# Design review: a minibinder against an E2 ubiquitin-conjugating enzyme

The starting design is a 93-residue minibinder that rests its first and third helices against an N-terminal E2 ubiquitin-conjugating enzyme from Protostomia. Every structure and binding outcome here is computed, not measured.

Target sequence, possibly one domain of the protein: MCKVIKKRLQKELMSLIKEPPPGVTVDAESVSQNLSQWIVNIDGVEGTLYEGEHFQLSFKFNNRYPFDSPEVVFIGPNIPIHPHIYSNGHICLSILTDDWSPALSVQSVCLSISSMLSSCREKKRPPDNTIYVKTCKKNPKETKWWYHDDSV

Starting binder: GEDFLGRLLELLFKTFFNNAEDFFDDFFDDFGDNDDTSDEIKDFIKELKKPFREFMRQLKKGRVDRRKLERRFREFQRKFIRKIQRFLRRMIQ

The two are predicted to dock like this:
Amino acid sequence: MCKVIKKRLQKELMSLIKEPPPGVTVDAESVSQNLSQWIVNIDGVEGTLYEGEHFQLSFKFNNRYPFDSPEVVFIGPNIPIHPHIYSNGHICLSILTDDWSPALSVQSVCLSISSMLSSCREKKRPPDNTIYVKTCKKNPKETKWWYHDDSV
Amino acid sequence: GEDFLGRLLELLFKTFFNNAEDFFDDFFDDFGDNDDTSDEIKDFIKELKKPFREFMRQLKKGRVDRRKLERRFREFQRKFIRKIQRFLRRMIQ
């Protein structure tokens, strides 16, 4: 890992530990073991469909971060049921692919995902979930999204 | 819940602008403090903030349809990110 990427990720880690967004907790021990892969806990916001639920995100960084987006998937036993989240943990969110920029951060992604969950009106999987899970690539960054209609 | 979504979106944008300023400061340090480049970055960030400040004013006055809040936010976010992508391509070229 190049010095510039390591310095950027360490700065982001310190910011998340010092001033965590609501319901967002980085697993600092896991990051100290492997700076190129982070585990971040996301709690459902009170008053939303996800109140009282607890989720885990896996962030993987390649050697071109922050110019390349991180690979971000939900992991563990509790993958949220949402029209933009597949049952294998893949996330249909444009900032993770075509709309990434180095001005975004791990914190930005976590806030965007928490916002997406908090705006959900009906818990359901994407309509193509079964086919997607059977045919998708392991790296969701290689998937071209049609970005689902918000009217779901 | 809906008041909390507004606070999340405000935090997201403030974080985004702070990250943008920090990134540009760090990324362009190697070119020295060229006054023309520094002024161009400052102007770019200033123009990014204007539509966001207006959106936040309307949200705080209750003039934004809460049912459309997430869509309006994504529209603003996409526009800002595309402007940054174009700016970076130009500055790196």
């Amino acid at each position: 890992m190049c010095k510039v990427i390591k310095k950027r990720l360490q700065k982001e880690l310190m910011s998340l530990i010092k001033e965590p967004p609501p319901g967002v907790t980085v697993d600092a021990e896991s990051v100290s073991q492997n700076l190129s892969q982070w585990i971040v806990n996301i709690d459902g916001v009170e008053g939303t469909l996800y109140e009282g639920e607890h989720f885990q995100l896996s962030f993987k960084f390649n050697n071109r971060y922050p110019f390349d987006s991180p690979e971000v998937v939900f992991i563990g036993p509790n993958i949220p049921i949402h029209p933009h989240i597949y049952s294998n943990g893949h996330i249909c969110l444009s900032i993770l692919t075509d709309d990434w920029s180095p001005a975004l951060s791990v914190q930005s992604v976590c806030l965007s995902i928490s916002s997406m969950l908090s705006s959900c009106r009906e818990k359901k999987r994407p309509p193509d979930n079964t086919i997607y899970v059977k045919t998708c690539k392991k790296n969701p960054k290689e998937t071209k999204w049609w970005y689902h209609d918000d009217s779901v | 819940g809906e008041d909390f979504l507004g606070r999340l979106l405000e935090l997201l944008f403030k974080t985004f602008f702070n990250n943008a300023e920090d990134f540009f400061d760090d990324f362009f340090d190697d070119f020295g403090d060229n006054d023309d480049t520094s002024d161009e970055i400052k102007d770019f960030i200033k123009e990014l903030k204007k539509p966001f400040r207006e959106f936040m004013r309307q949200l705080k006055k209750g003039r934004v349809d809460r049912r459309k809040l997430e869509r309006r936010f994504r529209e603003f976010q996409r526009k800002f990110i595309r402007k940054i992508q174009r700016f970076l391509r130009r500055m790196i070229q």

Helix 1 supplies a mostly hydrophobic stripe. Its Leu5, Leu8, Leu11, Leu12 and Thr15 follow the target helix spanning Gln107 to Ser115, while its Phe16 and Phe23 reach target loops at Ala103, Leu104, Phe67 and Pro102. On helix 3, Arg78 forms a salt bridge with target Asp99, and Gln85 hydrogen-bonds to the target backbone at Asp98 and Trp100.

All mutations are in the binder. Each variant is compared with its parent, the best design at that point.

## p.Gly6Leu

With p.Gly6Leu, the binder is predicted to hold the target much as before. Neither residue makes a lasting target contact from this helix 1 position, so the added hydrophobic bulk apparently finds no partner. The parent stays.

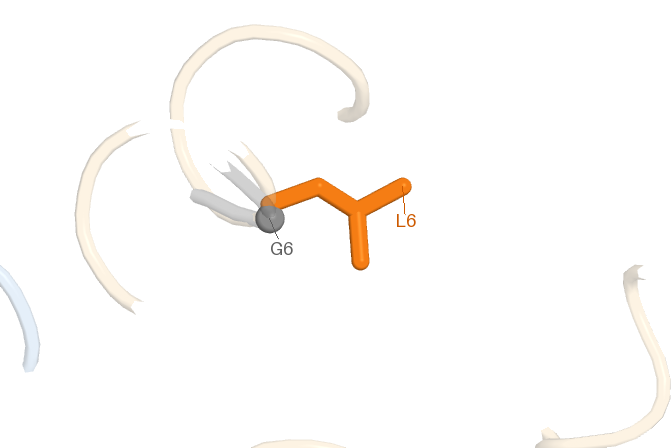
The p.Gly6Leu site, old residue gray and new orange, with no target residue (blue in close-ups) near enough to draw. Here and below, any dashes link polar atoms that lie close in one sampled model; a bond that most other predictions lack is treated as absent in the text.

## p.Arg74Leu

Given p.Arg74Leu, the model expects diminished binding. Arg74 on helix 3 grazes target Leu93 and Met116, whereas the shorter leucine keeps no stable contact. Lost reach may be the cost, despite a new hydrogen bond from binder Asn19 to target Ser108. Arginine is retained.

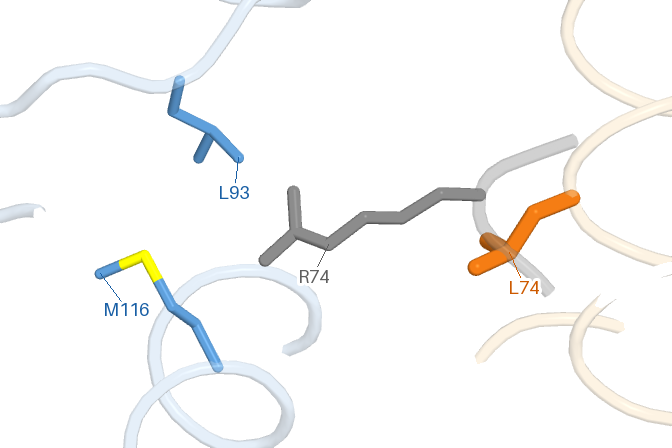
The p.Arg74Leu site with target Leu93 and Met116.

## p.Ala20Gly

Predicted affinity for p.Ala20Gly is sharply down. Ala20 only brushes target Ala103, yet the glycine variant cannot be placed reliably on the target. Glycine removes a methyl group and frees the backbone, which may destabilize helix 1. Alanine stays.

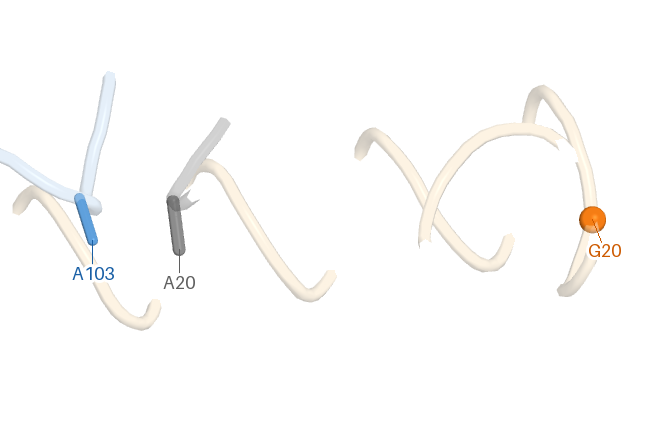
The p.Ala20Gly variant laid onto the parent's pose, beside target Ala103.

## p.Arg78Met

With p.Arg78Met, the modelled binder may well bind less avidly. Methionine still lies against target Asp99 but cannot form arginine's salt bridge, suggesting that charge matters here. Binder Leu12 also loses contact with target Ser112. The mutation is dropped.

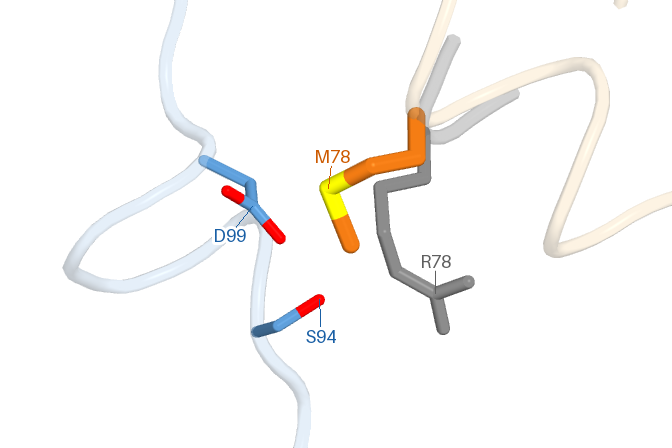
The p.Arg78Met site with target Ser94 and Asp99.

## p.Asn19Thr and p.Arg67Gln

Given p.Asn19Thr and p.Arg67Gln, the model expects improved binding. On helix 1, position 19 trades a hydrogen bond to target Ser105 for packing against target Ala103. On helix 3, Arg67 sits close to the equally positive target Arg121; neutral glutamine keeps that packing and adds a hydrogen bond. Relieved repulsion is plausible, but neither mutation is tested alone. Both enter the new parent.

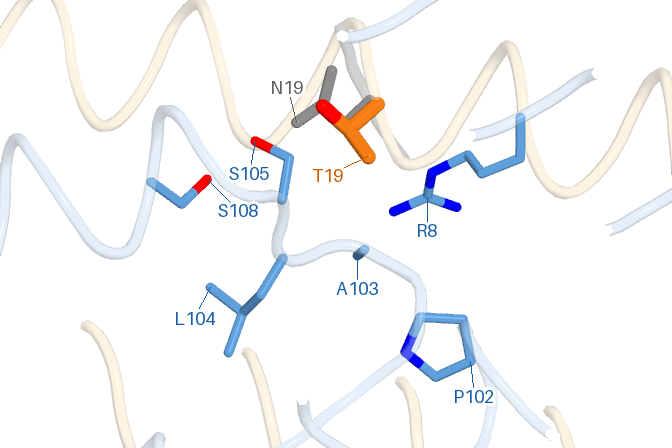
The p.Asn19Thr site with target residues including Ala103, Leu104 and Ser105.

## p.Arg66Ala

Predicted affinity for p.Arg66Ala is essentially flat. Alanine removes a hydrogen bond from helix 3 to the backbone of target Gly47, and binder Phe23 loses contact with target Pro66. Both interactions appear dispensable here. The parent is unchanged.

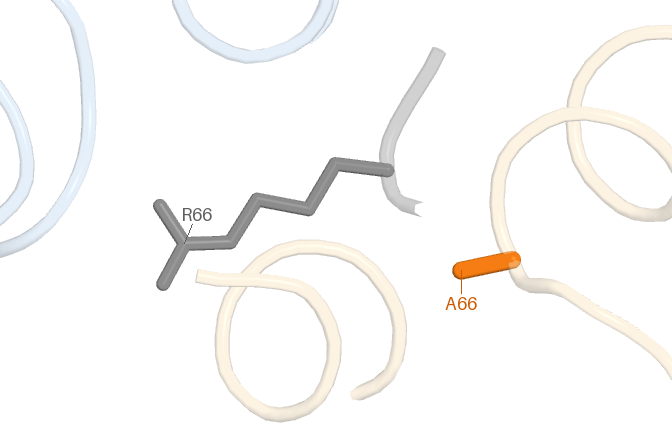
The p.Arg66Ala site, with the parent laid onto the variant's pose and no target residue in range.

## p.Gln67Glu and p.Ile84Thr

With p.Gln67Glu and p.Ile84Thr, both on helix 3, the binder is predicted to bind less avidly. Glutamate might seem a natural partner for target Arg121, but it loses glutamine's hydrogen bond and packing there. Position 84 shifts its light contact from target Ser101 and Ala103 to Pro102, and binder Glu70 loses its hydrogen bond to target Ser115. Either mutation could be responsible, and neither is kept.

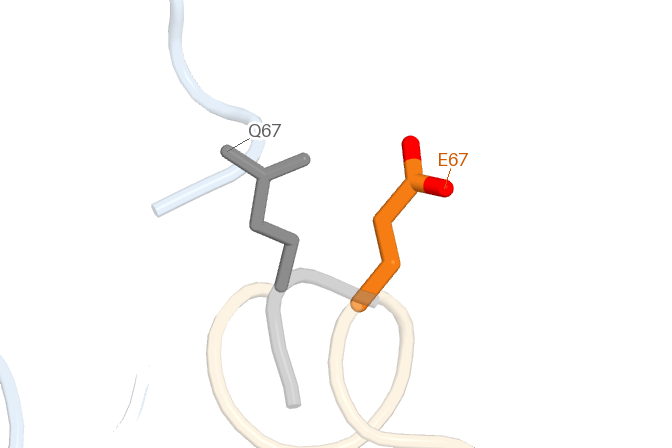
The p.Gln67Glu site, with the parent laid onto the variant's pose and no target residue in range.

## p.Phe23Met

Given p.Phe23Met, the model expects greatly diminished binding. The helix 1 phenylalanine spans target Pro66, Phe67 and Pro102, while methionine retains only Pro102. A flat, rigid ring probably bridges these loops better than a flexible chain. Phe23 stays.

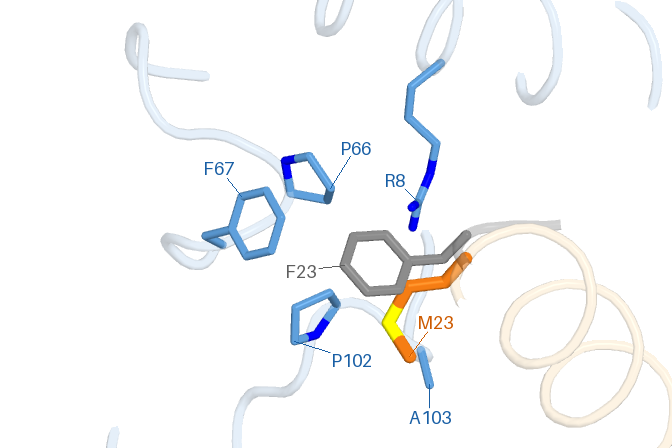
The p.Phe23Met site with target residues including Pro66, Phe67 and Pro102.

## p.Glu70Tyr

Predicted affinity for p.Glu70Tyr is up. Glu70 on helix 3 hydrogen-bonds to target Ser115 and touches Ser119. Tyrosine gives up the bond but lies across target Ser115, Met116 and Ser119, and this broader coverage may explain the gain. Binder Arg74 also gains a hydrogen bond to target Ser94, and binder Arg78 a salt bridge to target Asp150. This variant becomes the parent.

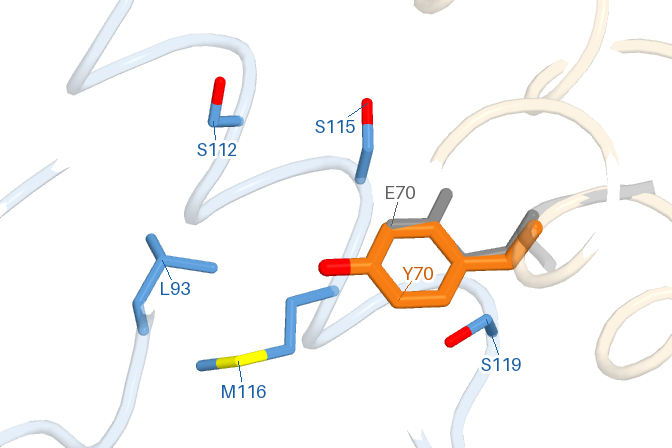
The p.Glu70Tyr site with target residues including Ser115, Met116 and Ser119.

## p.Phe23Met and p.Arg66Lys

With p.Phe23Met and p.Arg66Lys, the modelled binder may well bind less tightly. Methionine again loses target Pro66 and Phe67, and lysine replaces the hydrogen bond to target Gly47 with glancing contacts. Binder Tyr70 and Arg74 pick up target Ser151, while the bridge to target Asp150 disappears. The earlier single mutation makes Met23 the likelier cause. The pair is discarded.

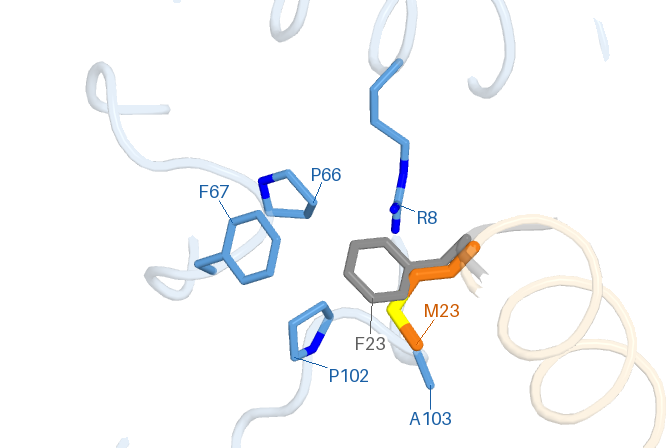
The p.Phe23Met site in the double variant, with target residues including Pro66, Phe67 and Pro102.

## p.Leu5His and p.Gln85Tyr

Given p.Leu5His and p.Gln85Tyr, the model expects much weaker binding. His5 preserves packing against target Ser115 and Ser119, adding Ser118 and a hydrogen bond to Ser115. Tyr85 keeps the backbone bond to target Trp100 but loses that to Asp98.

Binder Arg82 also loses its salt bridge to target Asp99, and binder Leu88 leaves target Pro102, although binder Ile81 gains target Ser101. The clustered losses suggest that the bulky tyrosine fits this loop poorly, but its effect is not isolated. The parent stays.

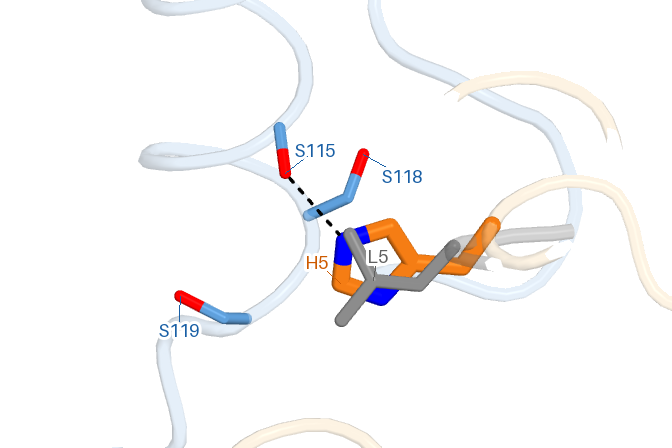
The p.Leu5His site with target Ser115, Ser118 and Ser119.

## p.Leu9Ala and p.Glu75Asp

Predicted affinity for p.Leu9Ala with p.Glu75Asp falls steeply. On helix 1, alanine loses leucine's faint contact with target Ser115. On helix 3, neither acid at position 75 engages the target. Binder Leu5 also loses target Ser115, and binder Arg74 its hydrogen bond to target Ser94, hinting at an indirect effect on helix placement. Neither mutation is kept.

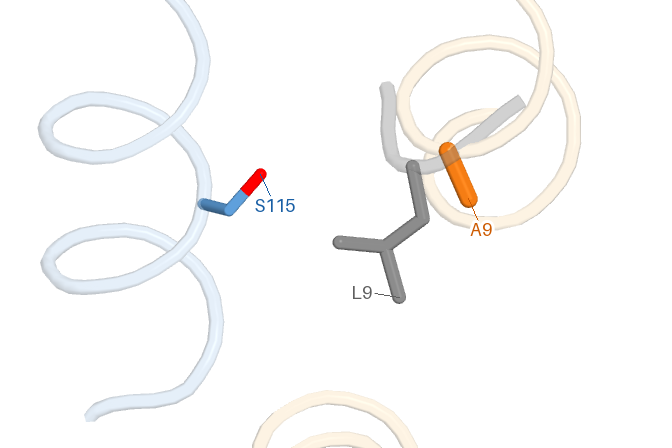
The p.Leu9Ala site with target Ser115.

## p.Phe23Tyr

With p.Phe23Tyr, the binder is expected to bind less avidly. The ring still meets target Phe67 and Pro102 but no longer Pro66. Because that contact also vanishes harmlessly with p.Arg66Ala, the cost may instead come from placing a hydroxyl in a largely nonpolar patch. Phenylalanine remains.

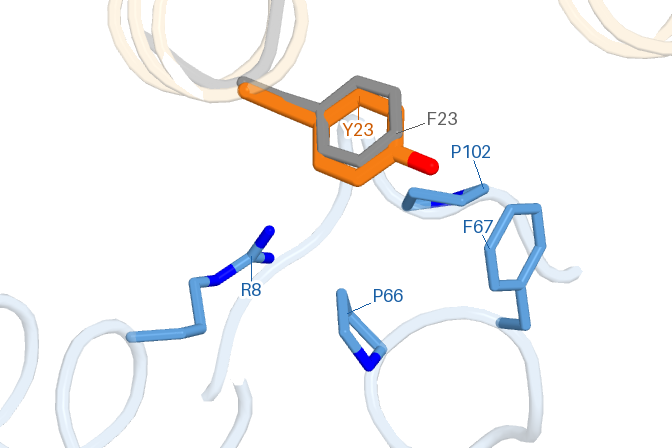
The p.Phe23Tyr site with target Arg8, Pro66, Phe67 and Pro102.

## p.Leu9Ser

Given p.Leu9Ser, the model expects severely diminished binding. The light touch on target Ser115 goes, and binder Leu5, Leu8 and Leu12 lose target Ser115, Ser114 and Ser112, respectively. Together with the alanine-containing variant, this suggests that Leu9's hydrophobic bulk holds helix 1 in position. Leucine stays.

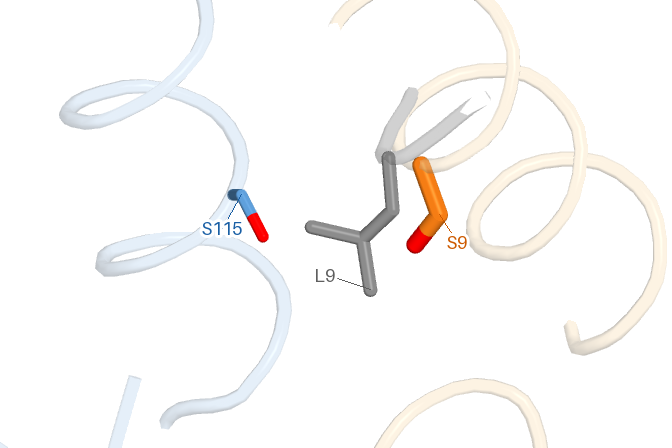
The p.Leu9Ser site with target Ser115.

## p.Leu12Gln

Predicted affinity for p.Leu12Gln rises. Leu12 on helix 1 contacts target Ser108, Leu111 and Ser112. Glutamine keeps target Leu111 and hydrogen-bonds to Ser115, so a carbon stem with a polar tip seems to suit this serine-rich surface.

Binder Thr15, Thr19 and Ile81 gain packing against target Ser108, Leu104 and Ser101, respectively. In exchange, binder Leu5 loses target Ser115, binder Phe23 loses target Pro66, and binder Asp65 loses a salt bridge with target Arg121. This variant becomes the parent.

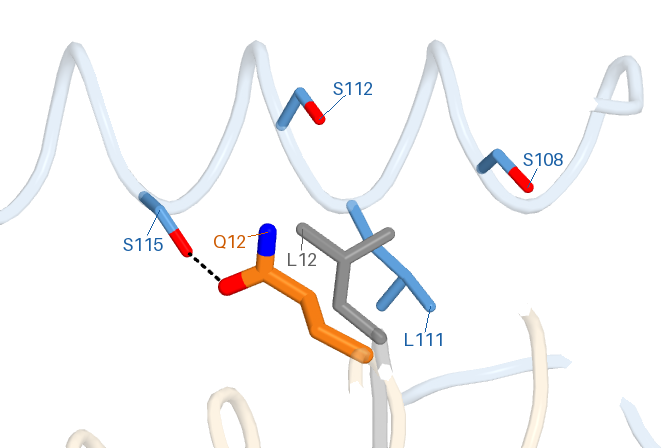
The p.Leu12Gln site with target Ser108, Leu111, Ser112 and Ser115.

## p.Leu5Glu

With p.Leu5Glu, the modelled binder may well bind about as before. Leu5 now only skims target Ser118, so there is probably little to lose when glutamate makes no lasting contact. The parent stands.

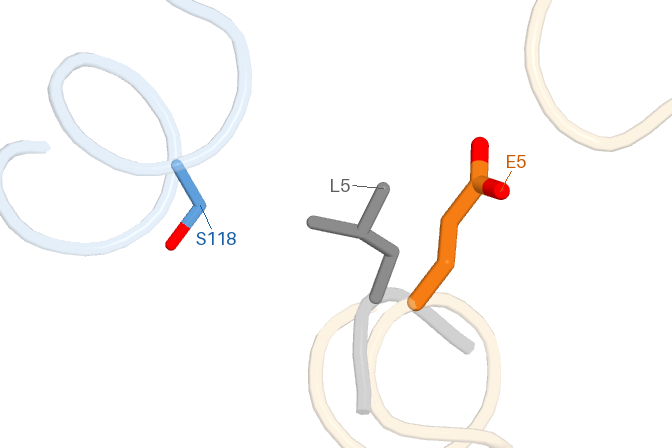
The p.Leu5Glu site with target Ser118.

## p.Leu8Ala and p.Tyr70Met

Given p.Leu8Ala and p.Tyr70Met, the model expects weaker binding. Ala8 gives up leucine's packing against target Ser114 and merely grazes Ser115. Met70 settles against target Ser115 and Ser119, whereas tyrosine in this parent only brushes target Ser115, Ser151 and Val152.

Helix 1 contacts rearrange: binder Phe4, Leu5 and Gln12 gain interactions, while binder Leu11, Thr15 and Thr19 lose target Pro21, Ser108 and Leu104, respectively. The smaller alanine may let the helix shift, but the mutations cannot be separated. Both are dropped.

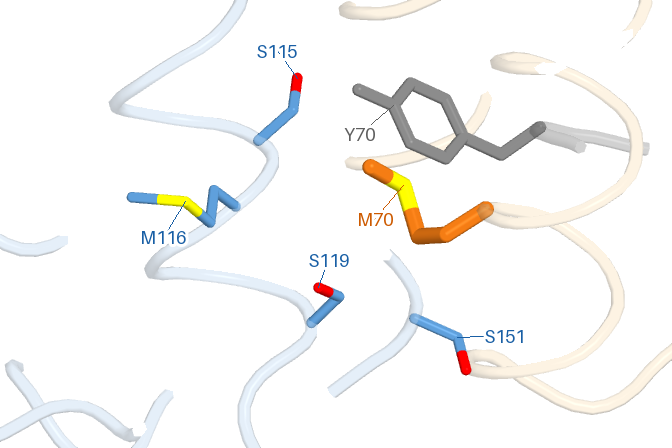
The p.Tyr70Met site, with the parent laid onto the variant's pose, beside target Ser115, Met116, Ser119 and Ser151.

## p.Leu5Gln and p.Arg74Leu

Predicted affinity for p.Leu5Gln with p.Arg74Leu is roughly level. Only marginal contacts disappear: target Ser118 at binder position 5, and target Ser94, Ile95 and Asp150 at position 74. The contacts do not explain why Leu74 is tolerated here but costly alone in the starting design. The parent is retained.

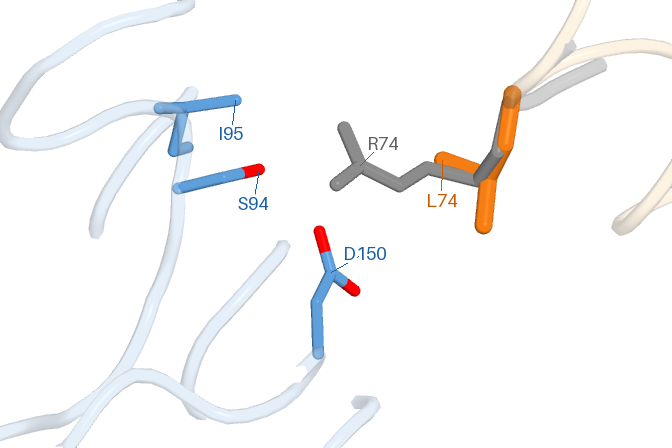
The p.Arg74Leu site with target Ser94, Ile95 and Asp150.

## The resulting design

The best design carries p.Leu12Gln, p.Asn19Thr, p.Arg67Gln and p.Glu70Tyr. It is predicted to bind far better than the start, with a confidently modelled interface.

Final binder: GEDFLGRLLELQFKTFFNTAEDFFDDFFDDFGDNDDTSDEIKDFIKELKKPFREFMRQLKKGRVDRQKLYRRFREFQRKFIRKIQRFLRRMIQ

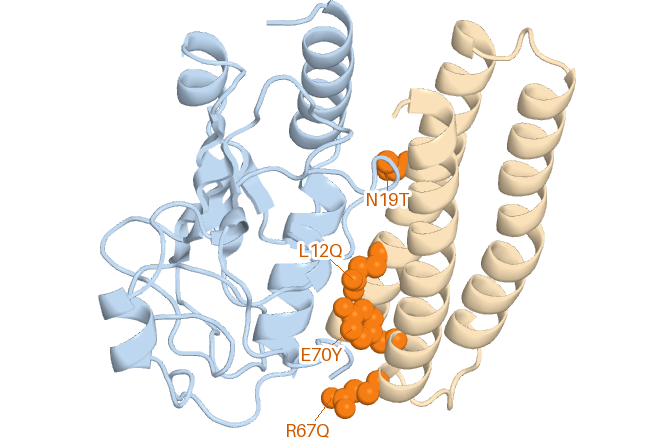
The final complex, target pale blue and binder pale orange, with side chains that differ from the start as orange spheres.

## What this target wants

On helix 1, the predictions favor a hydrophobic stripe with well-placed polar groups. Binder Phe4, Leu8 and Leu11 cover target Val45, Ser114 and Leu111, while binder Gln12 and Thr15 hydrogen-bond to target Ser115 and Gln107. Binder Phe16, Thr19 and Ala20 gather around target Ala103, and position 23 prefers phenylalanine against target Phe67 and Pro102.

On helix 3, they favor positive charge at Arg78 and Arg82 opposite target Asp99, an amide at Gln85 for that loop's backbone, and hydrophobic packing from binder Ile81, Ile84 and Leu88. Neutral Gln67, adopted alongside Thr19, and aromatic Tyr70 are worth keeping, although neither is a firm contact in the final model.

The predictions argue against glycine at binder position 20, small residues at 9, methionine or tyrosine at 23, and removing the charge at 78. Binder Ala8, Glu67 and Tyr85 are suspect only from paired mutations. Positions 6 and 66, and position 5 in the final design, tolerate some change, but sparse target contact alone does not make a position safe to mutate, as Leu9 and Ala20 show.